# A nanobody against a Bacillaceae DUF1934 protein

A tyrosine on a loop is the landmark of this site on the target, a DUF1934 domain-containing protein from Bacillaceae. The rest is mostly strands, where hydrophobic side chains lie among charged ones.

Target: MAQPLKKSVHVRLKSTICHPNVEKETFDIETTGELTLKGNQSYLVYEEVQDEKIVRTTVKLGGKSALILRSGGVKMRLPFESGELQTGSYDTDYGTLMITTNTTHLHFEDGYFHVEYELLINDEVAGTYTLELIYTEAD

Starting nanobody: QLQLVESGGGLVQAGGSLRLSCTASGSTILMGWFRQGPGKEREFVAVIYSSSGSTYYVDSVKGRFTISRDNAKNTLYLQMNSLKSEDTAVYYCAALGYGYPLKTYWGKGTRVTVSS

A model of the two together, with the target as the first chain:
């Protein structure tokens, strides 16, 4: 029985939102987190502050798919699988909205995660997104 | 920062009508109205999706209130007909904006008072 391998990591997150009716937005965030390796699965956990609230983000990688979970100041479930529409959720003041991802590129390897997708919220197109995570062992 | 400015509130007799307006400073995924009556929690009233134009209403206003949007003016409307005393509230425009992270933006509210 193998125990999960846990290690501290530096995390760099780059996110781009591209939509014809919205000026392109790019986010570049650096933080620290914890990487857990368990079997074929990788779990990256980090925290950030949004609107003076702590948001805990878990990125689950394995097989042909990825999942981003956020909790705390934001609550959402954002699933990805290349070539497949996936259904998640996003809690808002309007209630829990169904979100759908149309993943057009999904790639991950040791220390790297890259996804490109179209996001639909209650079947409304919200835009096209690129998300890149680079995570390296902290010395 | 998305900004929302409401107008159109006022005093009206029961059975009367009012139209609320809300102008948004930028693009939105959806826009809608919430209201807060005296001593009550804020409640959902109606929403319209910016792209499809799909609408949803709380049951208590269905058939009396109509939400609509003028995309060219980036302006949301709430036509309120057959007003009742229980419709008395501060009405807040709200929008789900694009960006990372997605965020709900709120106006400052406009007061509607329905007298008997």
């Amino acid at each position: 029985m193998a125990q999960p391998l846990k290690k501290s990591v530096h995390v760099r997150l780059k996110s781009t939102i591209c939509h014809p009716n919205v000026e392109k937005e790019t986010f570049d965030i650096e933080t620290t987190g914890e990487l857990t390796l368990k079997g074929n699965q990788s779990y990256l956990v980090y925290e950030e502050v949004q609107d003076e609230k702590i948001v805990r983000t878990t990125v689950k990688l394995g097989g042909k798919s990825a999942l981003i979970l956020r909790s705390g100041g934001v609550k959402m479930r954002l699933p990805f699988e290349s070539g497949e529409l996936q259904t998640g959720s996003y809690d808002t003041d309007y209630g829990t909205l169904m979100i759908t991802t149309n993943t057009t590129h999904l790639h991950f390897e040791d220390g790297y995660f890259h996804v490109e997708y179209e996001l639909l919220i209650n079947d409304e197109v919200a835009g096209t997104y690129t998300l890149e995570l680079i995570y390296t062992e902290a010395d | 920062q998305l900004q929302l400015v409401e107008s159109g509130g006022g005093l009206v007799q029961a059975g009367g009508s009012l139209r609320l307006s809300c102008t948004a400073s930028g693009s939105t995924i959806l826009m809608g109205w919430f209201r807060q009556g005296p001593g009550k929690e804020r409640e959902f009233v109606a929403v319209i999706y910016s792209s499809s134009g799909s609408t949803y209403y709380v049951d208590s206003v269905k058939g009396r209130f109509t939400i609509s949007r003028d995309n060219a003016k980036n302006t949301l409307y709430l036509q309120m007909n057959s007003l009742k005393s229980e419709d008395t509230a501060v009405y807040y425009c709200a929008a789900l904006g694009y960006g990372y992270p997605l965020k709900t933006y709120w106006g400052k509210g406009t007061r509607v008072t329905v007298s008997s």

Every structure, gain, loss and neutral effect here is computed, not measured. Numbering runs sequentially along each chain, without an antibody scheme.

Initially, binder Leu30, Phe34, Phe44, Val47 and Ala94 surround that tyrosine, target Tyr94, while the binder's CDR3 loop reaches across the strands. Each round mutates the best binder so far, called the reference.

## The Asn122 edge and the Asp51 loop

The Tyr49→Trp variant is predicted to bind more strongly than the starting design. The tyrosine hydrogen-bonds to target Asn122; tryptophan gives up that bond but lies against target Leu97, Ile121 and Asn122. The larger ring probably covers this partly hydrophobic edge better, and it is carried forward.

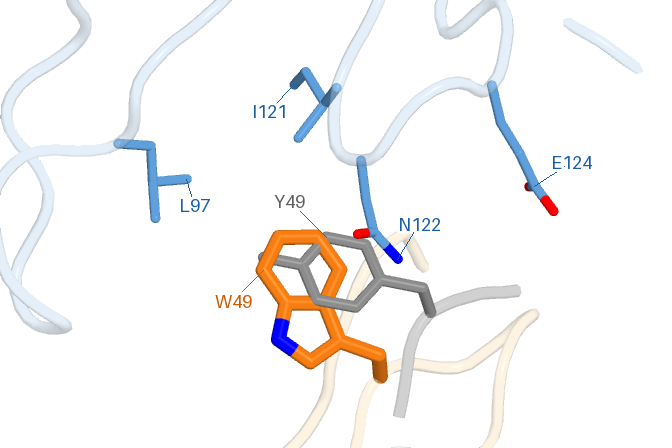
Tyr49→Trp, with the old side chain gray, the new one orange, and target Leu97, Ile121, Asn122 and Glu124 blue. Dashes in these pictures mark polar contacts in a single prediction; the text counts only contacts that most of the models share.

If the binder takes on Leu30→Met/Ser51→Tyr/Ala94→Leu/Lys103→Arg, its predicted engagement is roughly preserved. The pose shifts and several contacts with target Tyr94 disappear, perhaps offset by new ones, including a hydrogen bond from binder Tyr51 to target His19. The reference stays.

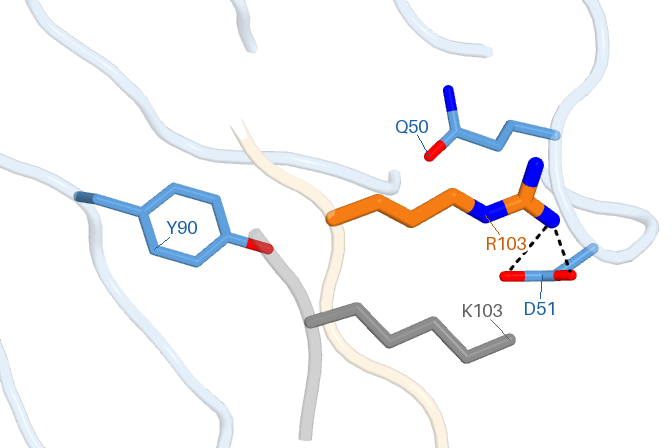
Lys103→Arg beside target Gln50, Asp51 and Tyr90.

Variant Trp49→Gln/Tyr100→Glu behaves in the model as a compromised binder. Glutamine hydrogen-bonds to target Asn122 and glutamate pairs with target Arg70, but packing against target Leu97, Ile121, Ile17, Phe27 and Tyr129 goes. The polar links seem a poor exchange for two aromatic rings.

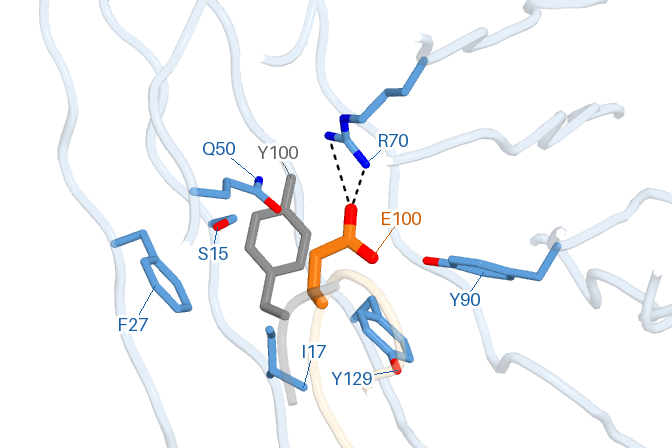
Tyr100→Glu among target Ile17, Phe27, Arg70 and Tyr129.

Following Val47→Ser/Pro101→Arg/Lys103→Arg, computed affinity increases. Binder Arg103 keeps the salt bridge to target Asp51 and adds a backbone hydrogen bond to target Tyr90. Binder Ser47 still meets target Tyr94, while the arginine at 101 only grazes the surface. The three enter the reference together, their shares unresolved by this round.

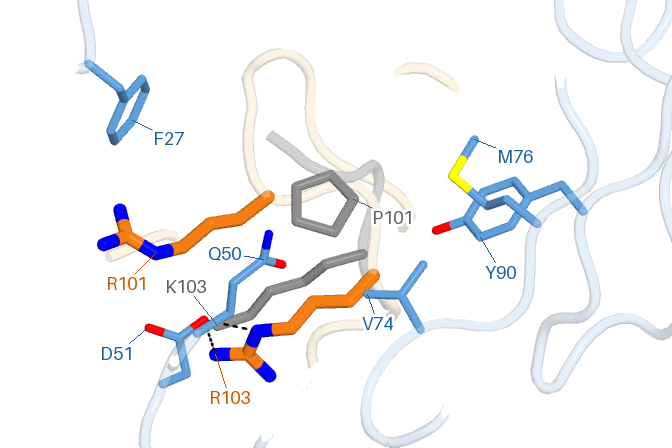
Pro101→Arg and Lys103→Arg near target Phe27, Gln50, Asp51 and Tyr90.

For Ser47→Val/Arg101→Pro, the prediction is strongly affinity-reducing. Proline again rests on target Gln50 and Val74, but backbone hydrogen bonds to target Glu124 and Tyr129 are lost elsewhere. Binder Arg103 is still present, so it seems insufficient to explain the preceding gain.

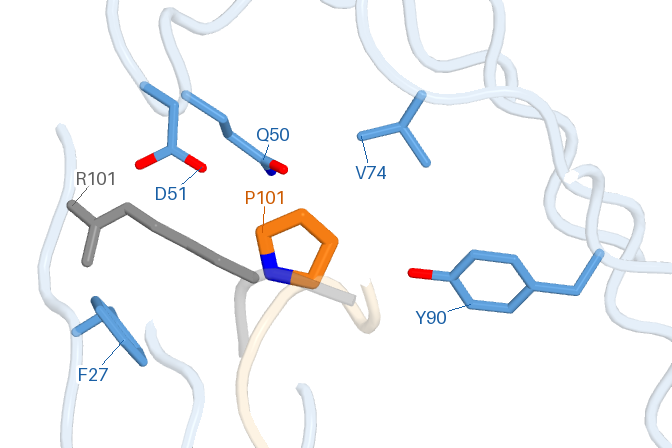
Arg101→Pro near target Gln50, Asp51 and Val74.

## The strand face and the Tyr94 loop

If Tyr100→Glu/Arg103→Gln goes ahead, the reference is expected to remain the better binder. The glutamate pairs with target Arg70, but sits near the like charge of target Glu48 and abandons target Ile17 and Phe27. Glutamine reduces the salt bridge with target Asp51 to a hydrogen bond. Either change could be costly.

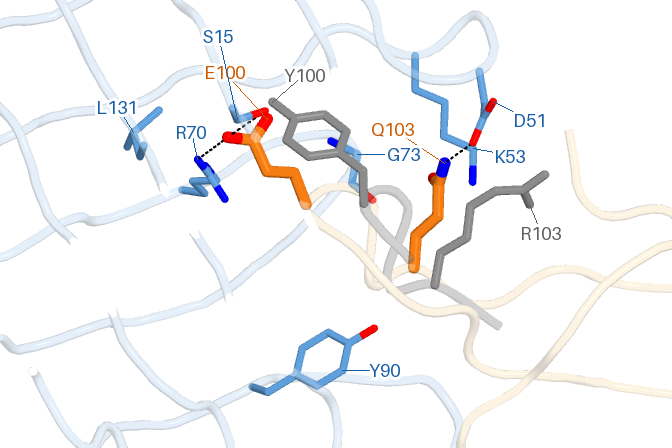
Tyr100→Glu and Arg103→Gln with target Ser15, Asp51, Arg70 and Tyr90.

The Leu30→Ala/Trp49→Phe/Ser50→Thr/Arg101→Pro variant is predicted to bind far more weakly than the reference. It cannot be placed reliably on the target, so there are no new contacts to read. Shrinking the side chains that cover target Tyr94 and Ile121 may contribute.

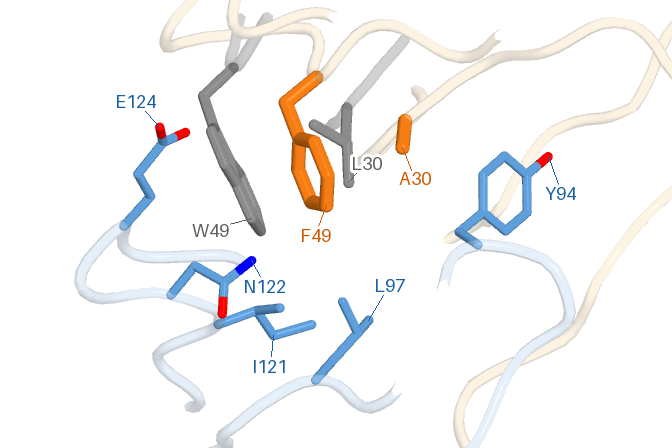
Trp49→Phe and Leu30→Ala with target Tyr94, Leu97, Ile121 and Asn122.

With Met31→Trp/Gly32→Phe, modelled engagement is severely impaired. The phenylalanine touches target Tyr94, but the glycine's backbone hydrogen bond to it is gone, and binder Leu30 and Phe44 lose hold of it too. I suspect the added bulk crowds the tyrosine's niche.

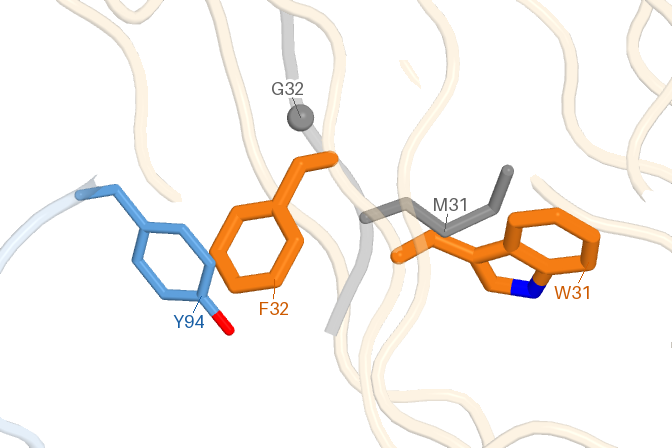
Gly32→Phe and Met31→Trp beside target Tyr94.

Variant Ala94→Glu/Tyr98→Asn/Tyr100→Glu comes out as a poorer binder in the calculation. Binder Glu94 adds a hydrogen bond to target Tyr94 but brings its charge close to target Asp93. The asparagine loses target His19, and binder Glu100 all but leaves the surface. Repulsion and lost aromatic packing are both plausible causes.

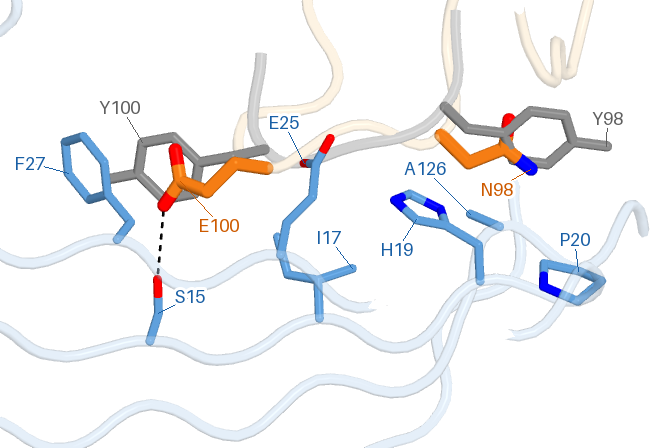
Tyr100→Glu and Tyr98→Asn among target Ile17, His19, Glu25, Phe27 and Ala126.

After Arg101→Pro alone, predicted affinity decreases. Although proline makes more direct contact, binder Ala94 and Leu96 stop packing against target Tyr94, and binder Gly99 loses its backbone bond to target Tyr129. The cost in this version of the loop may therefore be indirect. The drop is smaller than when Ser47→Val accompanies it, which suggests that the serine helps.

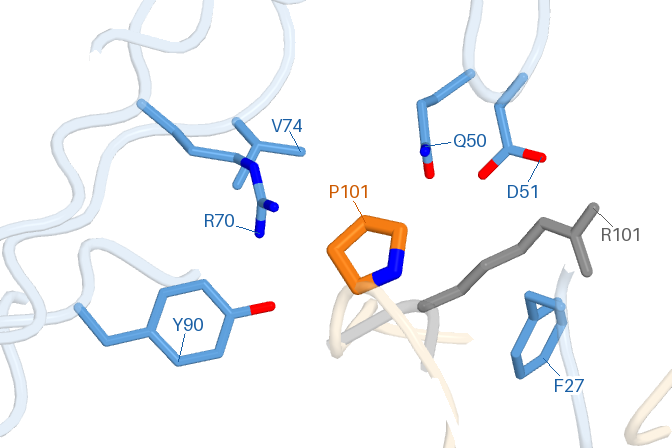
Arg101→Pro with target Phe27, Gln50, Arg70 and Val74.

## From His19 and Glu124 across to Tyr90

Ser54→Arg/Tyr98→Arg/Gly99→Ala/Arg101→Pro is computed to be affinity-enhancing. Binder Arg54 forms a salt bridge with target Glu124. Binder Arg98 lies along target Ile17 and His19 and makes hydrogen bonds involving backbone with target Ala126 and Tyr129, a setting that suits a long side chain with a polar tip. The proline's backbone now bonds to target Arg70, so its earlier cost may be relieved or simply outweighed. All four mutations are kept.

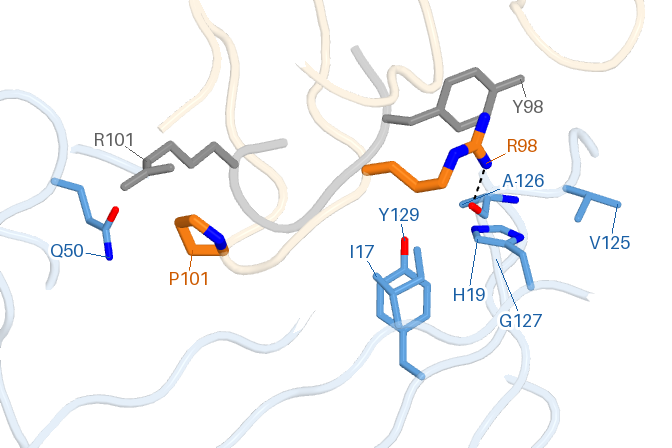
Tyr98→Arg and Arg101→Pro with target Ile17, His19, Gln50, Ala126 and Tyr129.

If Trp49→Phe/Arg98→Tyr goes ahead, the new reference is expected to be much the better binder. Phenylalanine no longer reaches target Asn122, and tyrosine keeps the arginine's packing but not its bond to the backbone of target Ala126. These local losses look modest for so large a drop, and contacts lost elsewhere, including one with target Tyr94, may add to it.

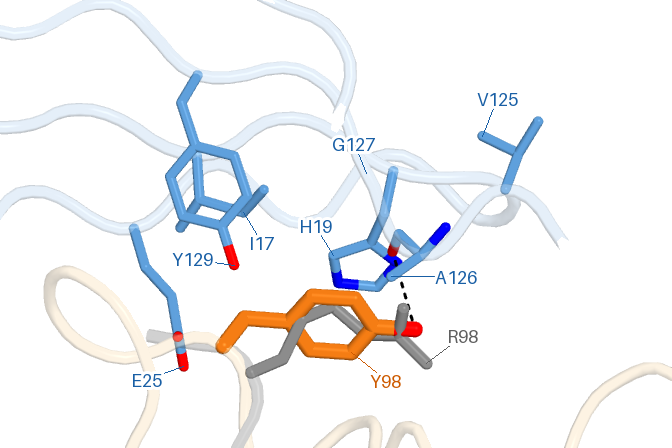
Arg98→Tyr among target Ile17, His19, Ala126 and Tyr129.

The Trp49→Met/Ser51→Gly/Arg103→Thr variant has predicted binding on par with the reference and is not adopted. Methionine lets go of target Ile121 and Asn122, while threonine leaves target Asp51 and hydrogen-bonds to target Gln50. Binder Tyr100 meanwhile reaches target Leu78 and Leu131, which may compensate.

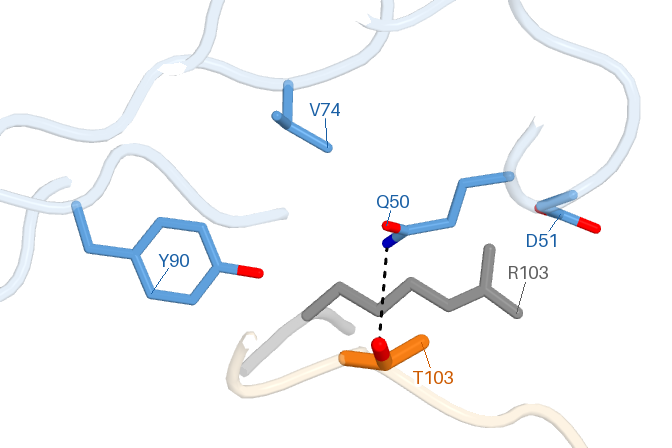
Arg103→Thr near target Gln50, Asp51 and Tyr90.

If the binder takes on Gly32→Ala/Arg98→Ile/Tyr100→Phe/Leu102→Arg, its engagement is predicted to be greatly impaired. No trustworthy arrangement of the complex emerges. One suspect is the charge replacing binder Leu102, which in the reference lies against target Met76, Leu119 and Tyr129, but the other mutations all alter hydrogen-bonding residues.

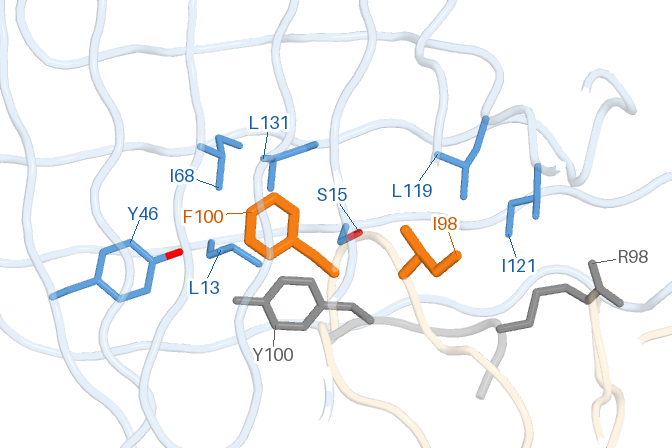
Tyr100→Phe and Arg98→Ile with target Leu13, Ser15, Leu119, Ile121 and Leu131.

Variant Thr28→Ser/Leu30→Ala/Ser50→Thr/Ser51→Arg behaves as a weaker binder in the model. The arginine engages target Glu124, but alanine scarcely reaches target Tyr94, and binder Trp49 slides from target Ile121 and Asn122 toward Leu97. The lost packing apparently outweighs the gains.

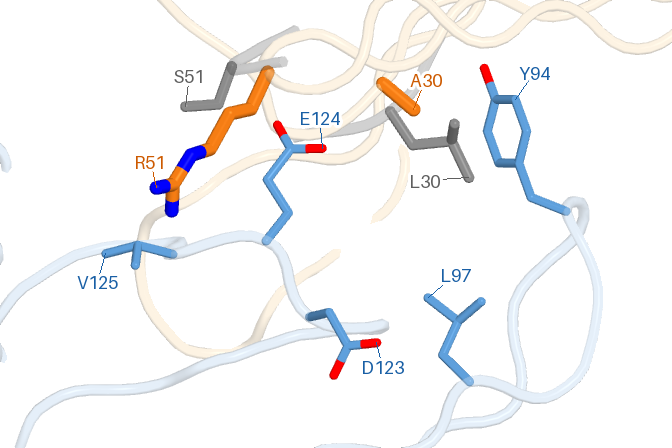
Ser51→Arg and Leu30→Ala with target Tyr94, Leu97 and Glu124.

Following Ser51→Pro/Ser52→Ala/Tyr100→Val, computed affinity falls steeply. Alanine cannot keep the serine's hydrogen bond to target Glu124. Valine touches target Ser15 and Tyr129 but seems too short to span target Leu13, Phe27, Glu48 and Arg70 as the tyrosine does. Two patches suffer at once, so neither takes sole blame.

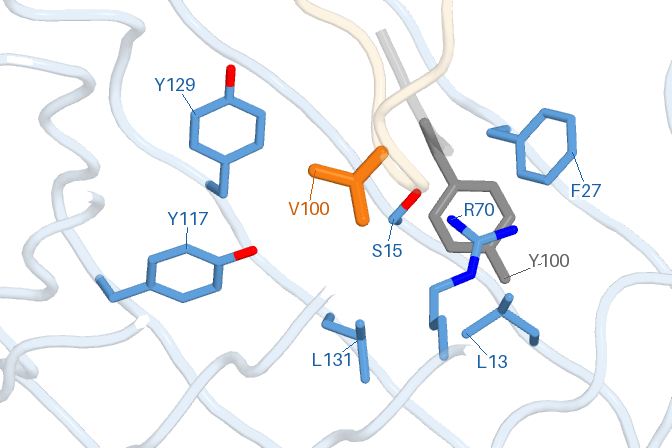
Tyr100→Val among target Leu13, Ser15, Phe27, Arg70 and Tyr129.

For Ser51→Glu/Thr104→Phe, the prediction is affinity-enhancing, and both are kept. The glutamate hydrogen-bonds to target His19, while the phenylalanine only brushes target Asp51 and Tyr90, so its own contacts explain little. Binder Tyr100 gains target Leu78 and Leu131, and binder Pro101 meets target Phe27. A better-seated loop may contribute, although the His19 bond and the leucine contacts each also appear in a neutral round.

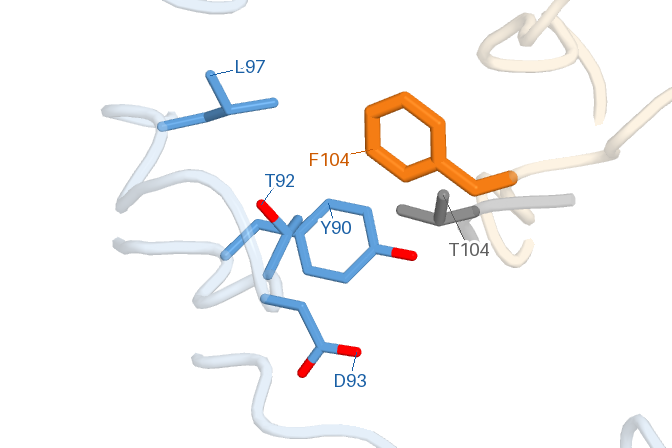
Thr104→Phe near target Tyr90, Thr92, Asp93 and Leu97.

## The whole interface

This last variant is the best overall, predicted to bind far better than the start and modelled with a confident interface. It carries Val47→Ser/Tyr49→Trp/Ser51→Glu/Ser54→Arg/Tyr98→Arg/Gly99→Ala/Lys103→Arg/Thr104→Phe, with position 101 back at proline.

Final nanobody: QLQLVESGGGLVQAGGSLRLSCTASGSTILMGWFRQGPGKEREFVASIWSESGRTYYVDSVKGRFTISRDNAKNTLYLQMNSLKSEDTAVYYCAALGRAYPLRFYWGKGTRVTVSS

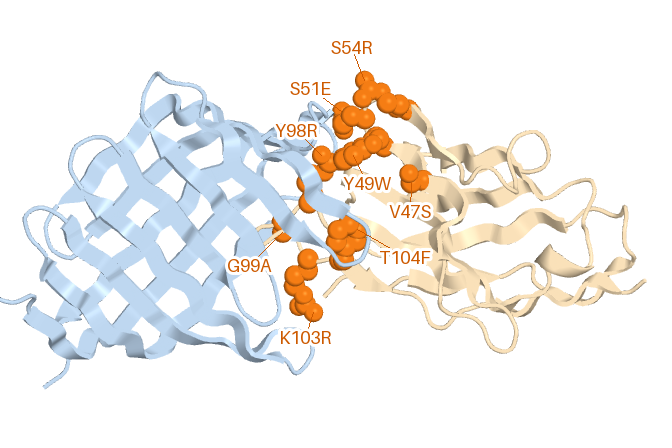
The final complex, target pale blue and binder pale orange, with side chains that differ from the start as orange spheres.

The predictions favor a CDR3 that covers the target's hydrophobic strands, with tyrosine at binder position 100 against target Leu13 and Phe27, and leucine at 102 against target Met76 and Leu119. Arginines flank these, one at 98 bonding to the backbone of target Ala126 and one at 103 pairing with target Asp51. Along the edge, the favored binder has tryptophan at 49 over target Ile121 and Asn122, a hydrogen-bond partner at 51 for target His19, and serine at 52 and arginine at 54 for target Glu124.

Most of these preferences come from combined mutations and depend on context. Binder positions 49 and 103 both change in one neutral variant, and proline at 101 appears in gains as well as losses. Around target Tyr94, the predictions favor keeping binder Leu30, Gly32, Phe34 and Ser47. They lean against bulk at binder positions 31 and 32, an acid facing target Asp93, a charge at 102, and an acidic or short side chain at 100.